Scientist: The target is a DUF3368 domain-containing protein from Cyanophyceae.

Target sequence: MTIVSNTSPISNLAKVGQLDLVQQIYRVILIPSAVYEELLDERAGETVITAVQSAVWLEIHSVQNQELVNQLRDRVNVGEAEAIALAVEVKAARLLIDERLGRQAATDLGLRITGVLGILLSR

Starting minibinder: YSPSELRDLRDFLRLLARVFYDDDDPDDRADVFRRTAVRLRHSFGFKSDEFEEVLQAFSDSNSSDHDDFQIALIKFALALLSALENQ

Computed backbone of the complex, before any changes:
Amino acid sequence: MTIVSNTSPISNLAKVGQLDLVQQIYRVILIPSAVYEELLDERAGETVITAVQSAVWLEIHSVQNQELVNQLRDRVNVGEAEAIALAVEVKAARLLIDERLGRQAATDLGLRITGVLGILLSR
Amino acid sequence: YSPSELRDLRDFLRLLARVFYDDDDPDDRADVFRRTAVRLRHSFGFKSDEFEEVLQAFSDSNSSDHDDFQIALIKFALALLSALENQ
Repeated sequence: MTIVSNTSPISNLAKVGQLDLVQQIYRVILIPSAVYEELLDERAGETVITAVQSAVWLEIHSVQNQELVNQLRDRVNVGEAEAIALAVEVKAARLLIDERLGRQAATDLGLRITGVLGILLSR
Repeated sequence: YSPSELRDLRDFLRLLARVFYDDDDPDDRADVFRRTAVRLRHSFGFKSDEFEEVLQAFSDSNSSDHDDFQIALIKFALALLSALENQ
């Protein structure tokens, strides 16, 4: 079962010291390159960066369908666009995503989505 | 907690998720959340630092950082779930 994630569910859980919960529930998470770059950006903060660098269960995947990415970038940022496009590409069972416009774009494409609070309720 | 109290706590978490993800009218939802959180604090006796952070974030919602509010909500949800597991 393949799970893709956008930036904010990972960064939010890392900020509260609960990133390992994601591994416990889903085992392995795929993230696109743009999401990985956002998580390691200095604006993310040292707590997030350190947690992400230790999370060997995050698999970084390049999105092949850049036409879809460019299409989505009219509605959402590049991280969201790549996460949605990757989820379509790998036929993800779930896309982990918190942002309102990204959630709408994902459901328009038929993706099943889960936010950070939904992850907590899955415990 | 009693079975009815546990259902109320889970229903409150679902309301939090709606407030967190559905931003149609943040002032009305923030006020409903604030009143509901205060009621739960008094009914269940929660005295966690995360609960106070959530209340503070709602007090500052029209001028506060959205990320700080999200983090407070996550911490509150974790504290609540932990309390439910340790009953």

All structures and effects on binding here are a model's predictions, plausible but not measured.

What happens with Ile74Val, Leu78Phe and Leu81Ile in the binder's fourth helix?

Colleague: Ile74 sits against the target's Asn12, Val16 and Val116, Leu78 against its Val16, Gln18 and Leu120, and Leu81 against that same leucine. The mutant underperforms the starting design in silico and is dropped. The model cannot place it reliably. All three side chains stay hydrophobic, so shape may be the problem.

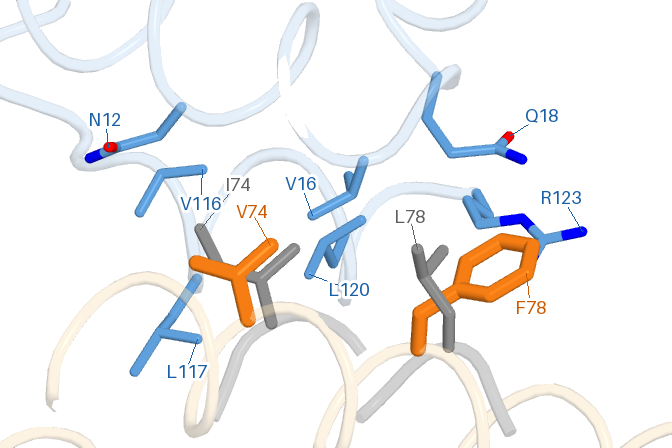
Ile74Val and Leu78Phe, with old side chains gray, new ones orange, and target residues, including Val16, Val116 and Leu120, blue. In every panel, a dashed line is a polar contact in that particular model; the text follows the consensus of the predictions, so the two can differ.

Scientist: What about Phe20Ile with Glu85Gln?

Colleague: Phe20, in the binder's first helix, contacts target Asp98, Val116 and Leu117, while Glu85, in the fourth, forms a salt bridge with target Arg123. The pair is predicted to be tolerated, without gain, so the starting design stays. The mutant's placement is uncertain, leaving its contacts unknown.

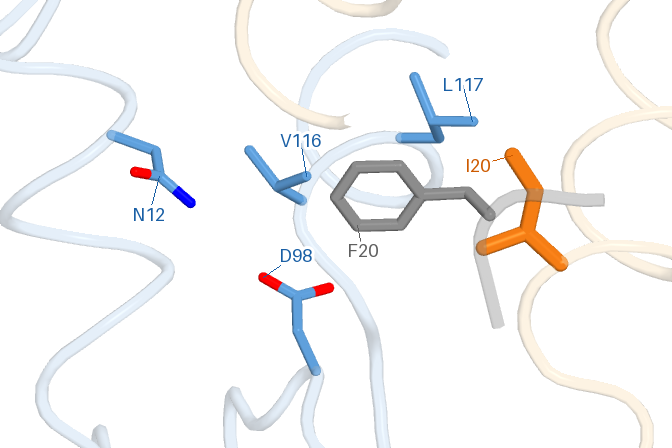
Phe20Ile beside target Asp98, Val116 and Leu117.

Scientist: What do Ile71Phe and Ala77Ile do?

Colleague: Both are in the fourth helix, where Ile71 rests on target Asn12, Lys15 and Val16, and Ala77 only grazes target Leu117 and Leu120. The mutant scores below the starting design and is set aside. No dependable structure emerges. Either larger side chain could crowd the interface, but that is a guess.

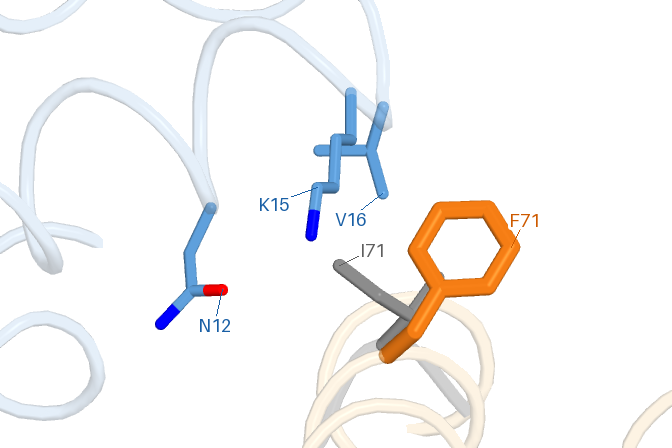
Ile71Phe near target Asn12, Lys15 and Val16.

Scientist: And Phe20Val with Ser59Arg?

Colleague: This replaces the ring beside target Asp98, Val116 and Leu117, plus a third-helix serine with no consistent target contact. It scores about level with the starting design and is not kept. Neither new residue holds a contact, but binder Ile74 now reaches target Leu120. The ring seems dispensable in this background, perhaps because packing elsewhere compensates.

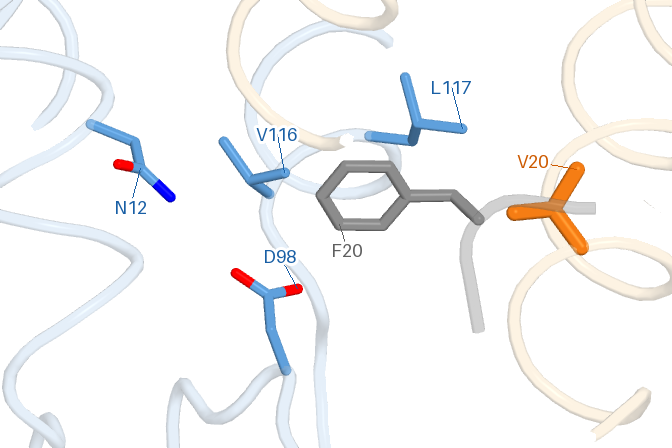
Phe20Val with target Asp98, Val116 and Leu117.

Scientist: How do Ala77Phe and Leu78Ile fare?

Colleague: Ala77 hardly reaches target Leu117 and Leu120, while its neighbor Leu78 meets target Val16, Gln18 and Leu120. The mutant is predicted to improve binding and becomes the best design so far.

Phe77 lies across target Leu117, Leu120 and Leu121, and Ile78 retains target Val16 and Leu120. Binder Leu13 and Ala17 lose their packing, and binder Tyr21 loses its hydrogen bond to target Asp98. Covering the leucine patch with a large ring plausibly outweighs those losses, though the two substitutions are not separated.

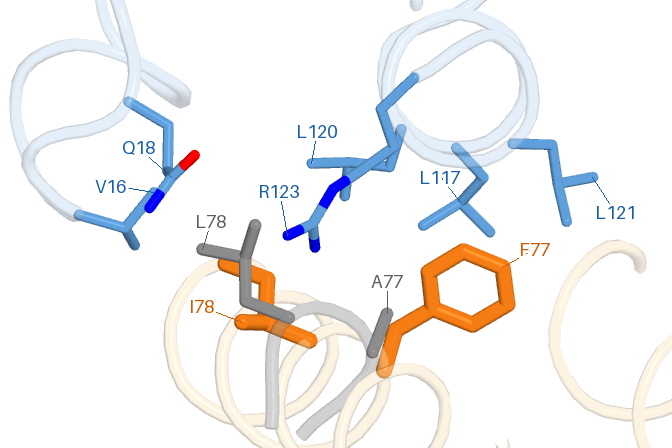
Ala77Phe and Leu78Ile facing target Val16, Leu117, Leu120 and Leu121.

Scientist: From there, what about Tyr21Phe and Glu85Ile?

Colleague: Tyr21, in the first helix, nestles among target Asp98, Arg103, Gly115 and Leu117 and hydrogen-bonds to the backbone of target Val116 and Leu117. Glu85 now only skims target Arg123. By the model, this mutant is far less likely to bind than the best design so far, and it is discarded. Its position is unresolved. Phenylalanine lacks tyrosine's hydroxyl, so losing the backbone hydrogen bonds is a likely cause.

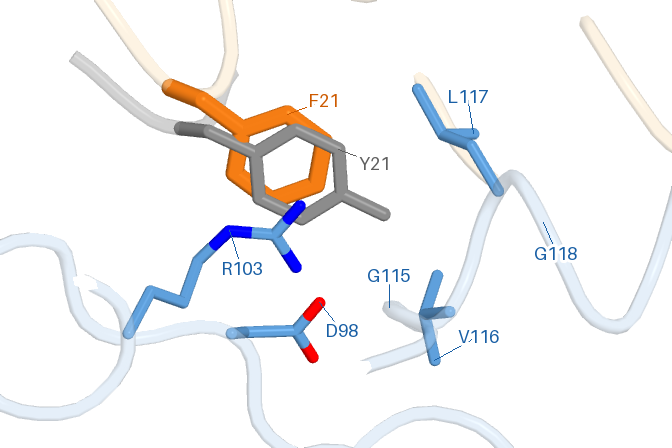
Tyr21Phe among target Asp98, Arg103, Val116 and Leu117.

Scientist: What comes of Phe77Tyr with Ser82Asp?

Colleague: Phe77 covers target Leu117, Leu120 and Leu121, and Ser82, further along the fourth helix, has no lasting target contact. The mutant outperforms the best design so far in silico, so both substitutions carry forward.

Asp82 forms a salt bridge with target Arg123. Tyr77 keeps target Leu117 and Leu120, while binder Leu81 takes over the contact with target Leu121. The gain may come from pairing opposite charges while the leucine patch stays covered, though either substitution could contribute.

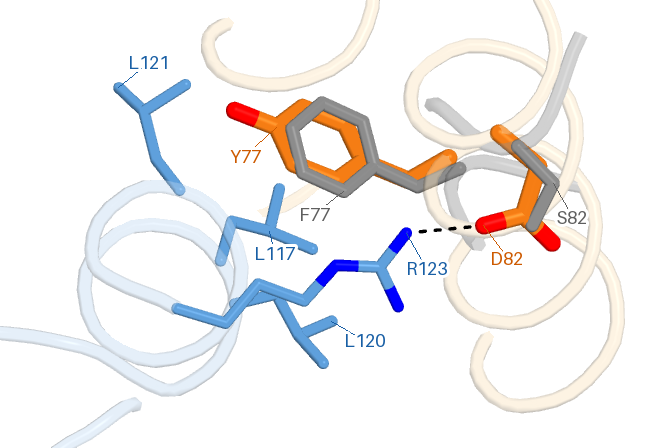
Phe77Tyr and Ser82Asp with target Leu117, Leu120, Leu121 and Arg123.

Scientist: And Tyr21Arg, Ile71Lys and Glu85Arg together?

Colleague: Tyr21 bonds to the target backbone at Val116 and Leu117, Ile71 leans on target Lys15 and Val16, and Glu85 again pairs with target Arg123. The combination is predicted to be highly damaging and is rejected. There is no trustworthy structure, but each new positive charge replaces a residue beside a positive target side chain, Arg103, Lys15 or Arg123, so repulsion may add to the loss of the old contacts.

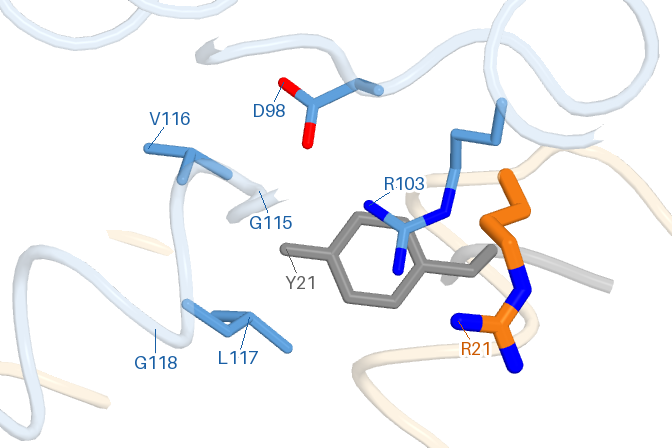
Tyr21Arg near target Asp98, Arg103, Val116 and Leu117.

Scientist: What is the effect of Leu16Ile with Tyr77Phe?

Colleague: The binder's Leu16, in the first helix, just brushes target Leu117, and Tyr77 rests on target Leu117 and Leu120. This mutant scores below the best design so far and is not kept. Ile16 remains marginal, while Phe77 regains target Leu121 and binder Leu81 loses it. That trade, or the missing hydroxyl, may be unfavorable.

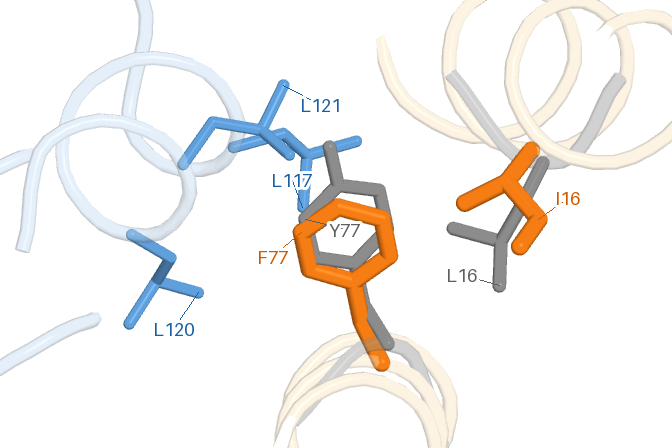
Tyr77Phe and Leu16Ile beside target Leu117, Leu120 and Leu121.

Scientist: How about Phe20Tyr, Ile71His and Tyr77Val?

Colleague: Phe20 meets target Asp98, Val116 and Leu117, Ile71 meets target Lys15 and Val16, and Tyr77 covers target Leu117 and Leu120. These substitutions are predicted to impair binding severely, and none is retained. The model settles on no clear arrangement. Valine may be too short for the leucine patch, and histidine too polar beside target Val16.

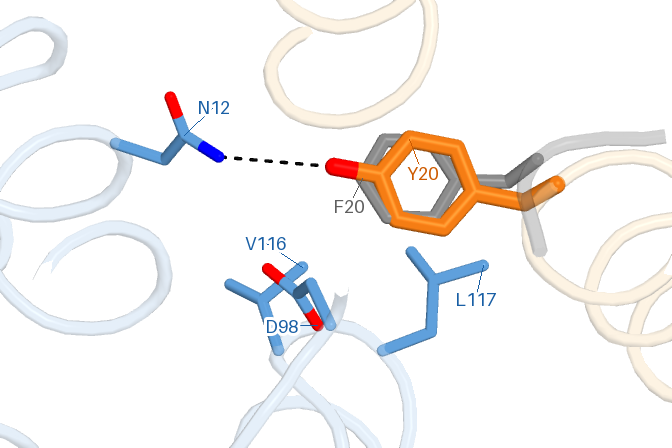
Phe20Tyr next to target Asp98, Val116 and Leu117.

Scientist: What happens with Leu16Ile, Ser64Gly and Phe69Val?

Colleague: Binder Leu16 lightly touches target Leu117. Neither Ser64, in a loop, nor Phe69, in the fourth helix, consistently meets the target. The trio is predicted to be advantageous, making this the best design so far.

The contacts are unchanged and do not explain the gain. Glycine's flexibility or the smaller valine might help the binder's own fold. Since Leu16Ile also appears in an underperforming mutant, it cannot simply be credited.

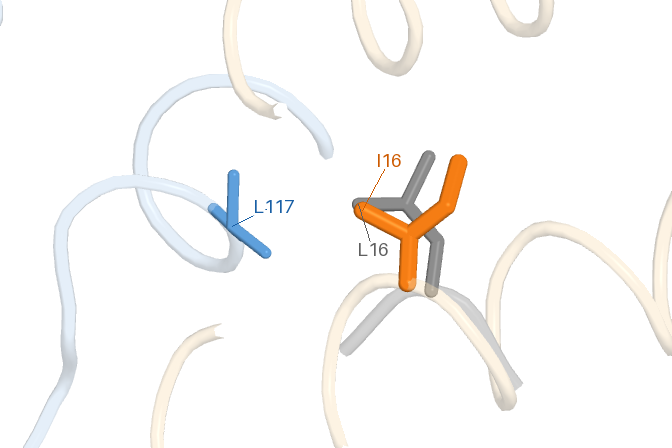
Leu16Ile beside target Leu117.

Scientist: And Pro26Ala with Tyr77Phe?

Colleague: Pro26, in the second helix, has no regular target partner, while Tyr77 lies on target Leu117 and Leu120. The mutant scores far below the best design so far and is dropped. Ala26 stays out of contact and Phe77 adds target Leu121, which does not account for so large a fall. The lost hydroxyl or proline's backbone rigidity could matter.

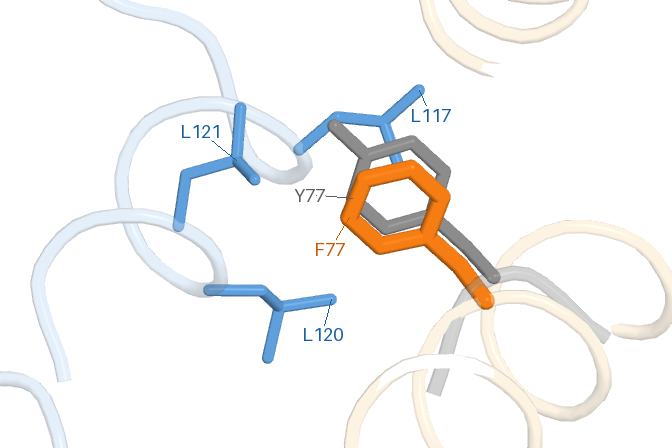
Tyr77Phe with target Leu117, Leu120 and Leu121.

Scientist: What do Tyr21His and Tyr77Pro give?

Colleague: They replace the tyrosine bonded to the target backbone at Val116 and Leu117 and the one covering target Leu117 and Leu120. The mutant greatly underperforms in silico and is discarded. Its docking is too uncertain to read. Histidine may not reach the backbone, and proline, lacking an amide hydrogen, probably disrupts the fourth helix.

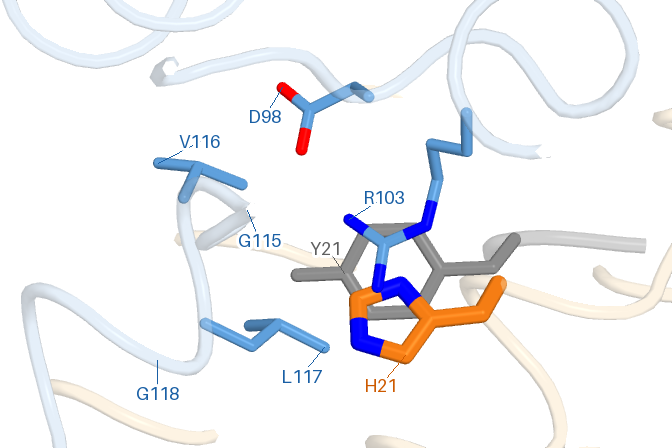
Tyr21His among target Asp98, Arg103, Val116 and Leu117.

Scientist: What about Ile71Trp, Ile74Met and Ile78Leu?

Colleague: These fourth-helix isoleucines surround target Val16. Ile71 also touches target Lys15, Ile74 target Asn12 and Val116, and Ile78 target Leu120. The model makes this mutant much less likely to bind, so the isoleucines stay. No reliable complex is predicted. Hydrophobicity alone seems insufficient here, and the surface may need compact side chains of a particular shape.

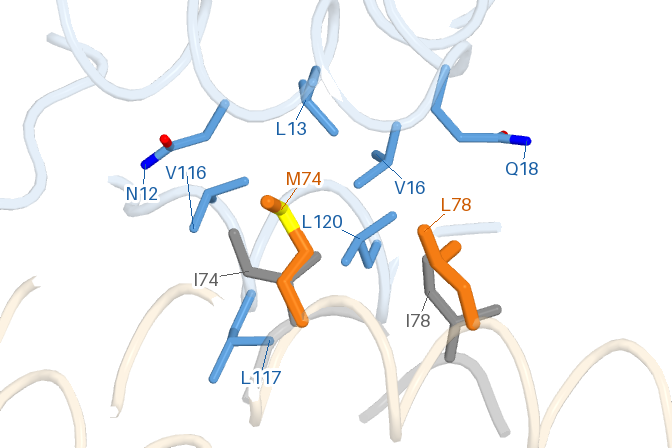
Ile74Met and Ile78Leu facing target Asn12, Val16, Val116 and Leu120.

Scientist: How does Tyr77Phe do alongside Glu85Arg?

Colleague: Tyr77 contacts target Leu117 and Leu120, and Glu85 makes its salt bridge to target Arg123. The pair is predicted to be very damaging and is not adopted. Phe77 adds target Leu121, and binder Ile78 reaches target Gln18. Arg85 lies against target Arg123 and hydrogen-bonds to its backbone, but brings like charges together. Exchanging attraction for repulsion plausibly costs more than the new contacts return.

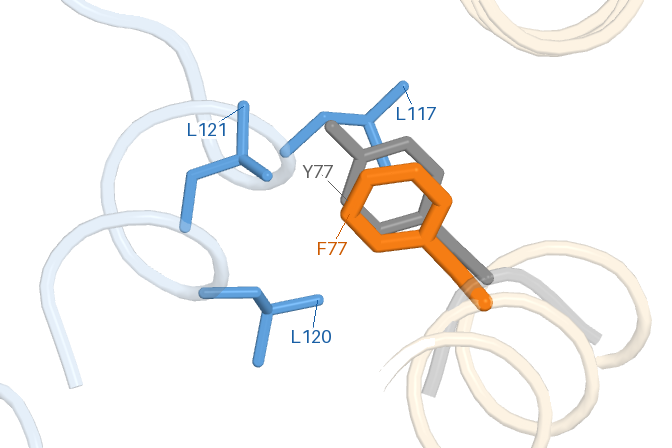
Tyr77Phe near target Leu117, Leu120 and Leu121.

Scientist: And Ala17Ser with Thr36Ile?

Colleague: Ala17, in the first helix, grazes target Leu117, and Thr36, in the second, has no persistent target contact. In silico, the mutant underperforms the best design so far and is left behind. The new residues show the same contacts, so the interface offers no explanation. Serine's weaker preference for helices is one possibility.

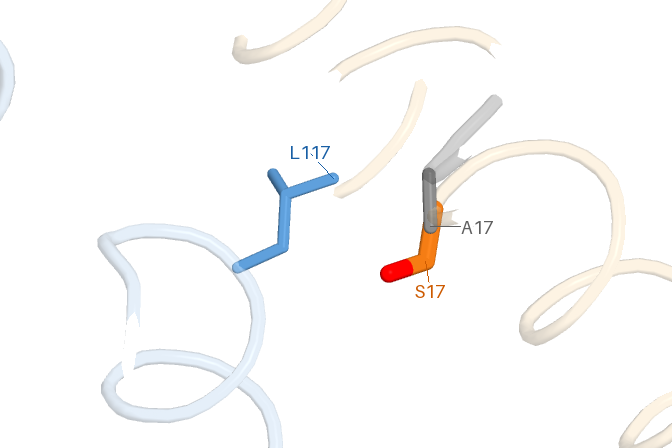
Ala17Ser beside target Leu117.

Scientist: What comes of Tyr77Phe with Asn86Ala?

Colleague: Tyr77 sits on target Leu117 and Leu120, while Asn86, at the end of the fourth helix, makes no stable target contact. The mutant is predicted to impair binding and is dropped. Ala86 gains no partner, Phe77 adds target Leu121, and binder Ile78 picks up target Gln18. Every return to phenylalanine has scored lower, which suggests tyrosine is preferred, although that substitution never comes alone and no target hydrogen bond explains it.

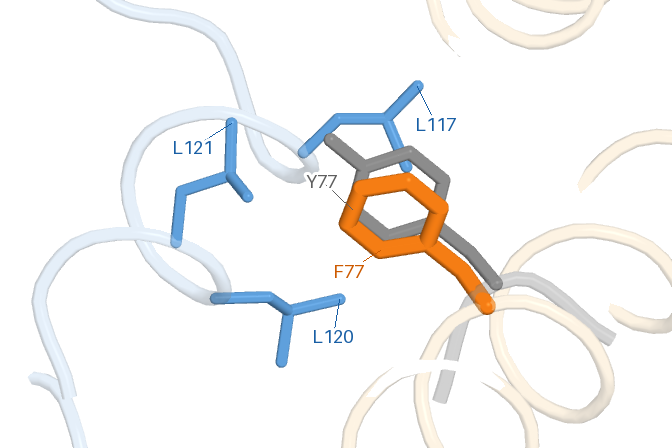
Tyr77Phe facing target Leu117, Leu120 and Leu121.

Scientist: How about Phe20Asp, Tyr21Leu and Tyr77Val?

Colleague: All three binder rings touch target Leu117. Phe20 also meets target Asp98 and Val116, Tyr21 bonds to the target backbone, and Tyr77 reaches target Leu120. The mutant scores far below the best design so far and is rejected.

The binder shifts on the target. Asp20 makes a backbone hydrogen bond with target Arg103, Leu21 holds no contact, and Val77 keeps only target Leu120. Binder Ile16 settles against target Leu117 and binder Ile78 against target Gln18, apparently too little to replace the aromatic packing and Tyr21's hydrogen bonds.

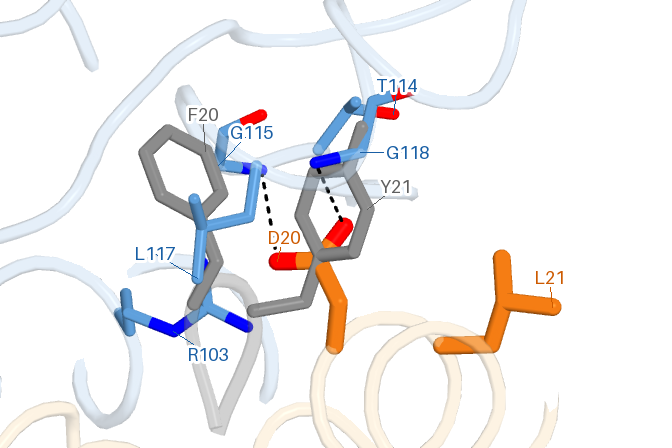
Tyr21Leu and Phe20Asp near target Arg103, Gly115 and Leu117, with the old binder laid onto the new pose.

Scientist: What do Asp23Lys and Ile78Leu do?

Colleague: Asp23, in a binder loop, is at the edge of contact with target Arg100, and Ile78 sits against target Val16 and Leu120. This mutant is far less likely to bind, by the model, and is not kept.

Lys23 also just brushes target Arg100, and Leu78 trades target Val16 for Gln18. Binder Leu13 and Ala17 regain their packing and Tyr21 its hydrogen bond to target Asp98, while Phe20 loses target Asp98 and Val116. Leucine may tip the binder toward its starting arrangement, and lysine may be repelled by the arginine.

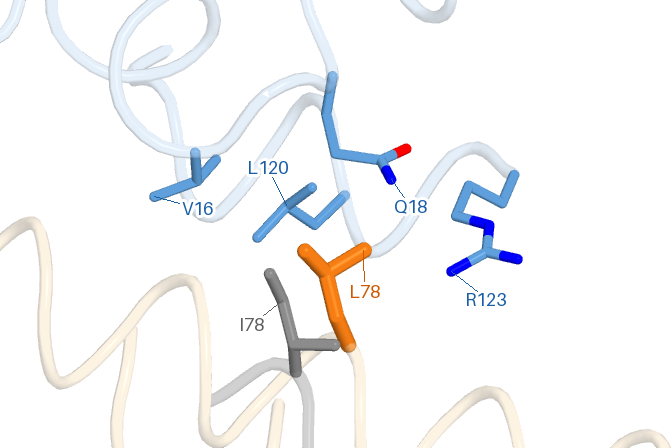
Ile78Leu with target Val16, Gln18, Leu120 and Arg123.

Scientist: Which design is best overall?

Colleague: The one carrying Leu16Ile, Ser64Gly, Phe69Val, Ala77Tyr, Leu78Ile and Ser82Asp. It scores far above the starting design, and its interface is confidently predicted.

Final sequence: YSPSELRDLRDFLRLIARVFYDDDDPDDRADVFRRTAVRLRHSFGFKSDEFEEVLQAFSDSNSGDHDDVQIALIKFYIALLDALENQ

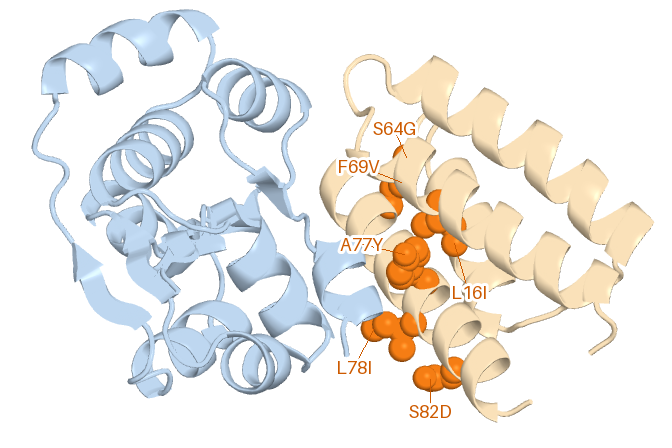
The final complex, with the target pale blue, the binder pale orange, and side chains that differ from the start as orange spheres.

Scientist: So what does this target want from a binder?

Colleague: The predictions favor a helix with closely fitted hydrophobic side chains. Binder Ile71, Ile74 and Ile78, joined by Lys75, surround target Val16. An aromatic ring at 77, apparently best as tyrosine, covers target Leu117 and Leu120, and binder Leu81 extends the packing to target Leu121 and Arg123.

On the first helix, they favor Tyr21, whose ring packs while it hydrogen-bonds to the target backbone. Binder Phe20 packs alongside but seems replaceable by smaller hydrophobic residues, at least in the starting design. They also favor acidic residues facing the target's arginines, with binder Asp24 pairing with target Arg100, and binder Asp82 and Glu85 with target Arg123.

Because the substitutions come in groups, each preference is an inference. Still, the predictions argue against replacing Tyr21, putting a small residue or proline at 77, reshaping the fourth-helix isoleucines, or placing positive charges opposite the target's lysine and arginines.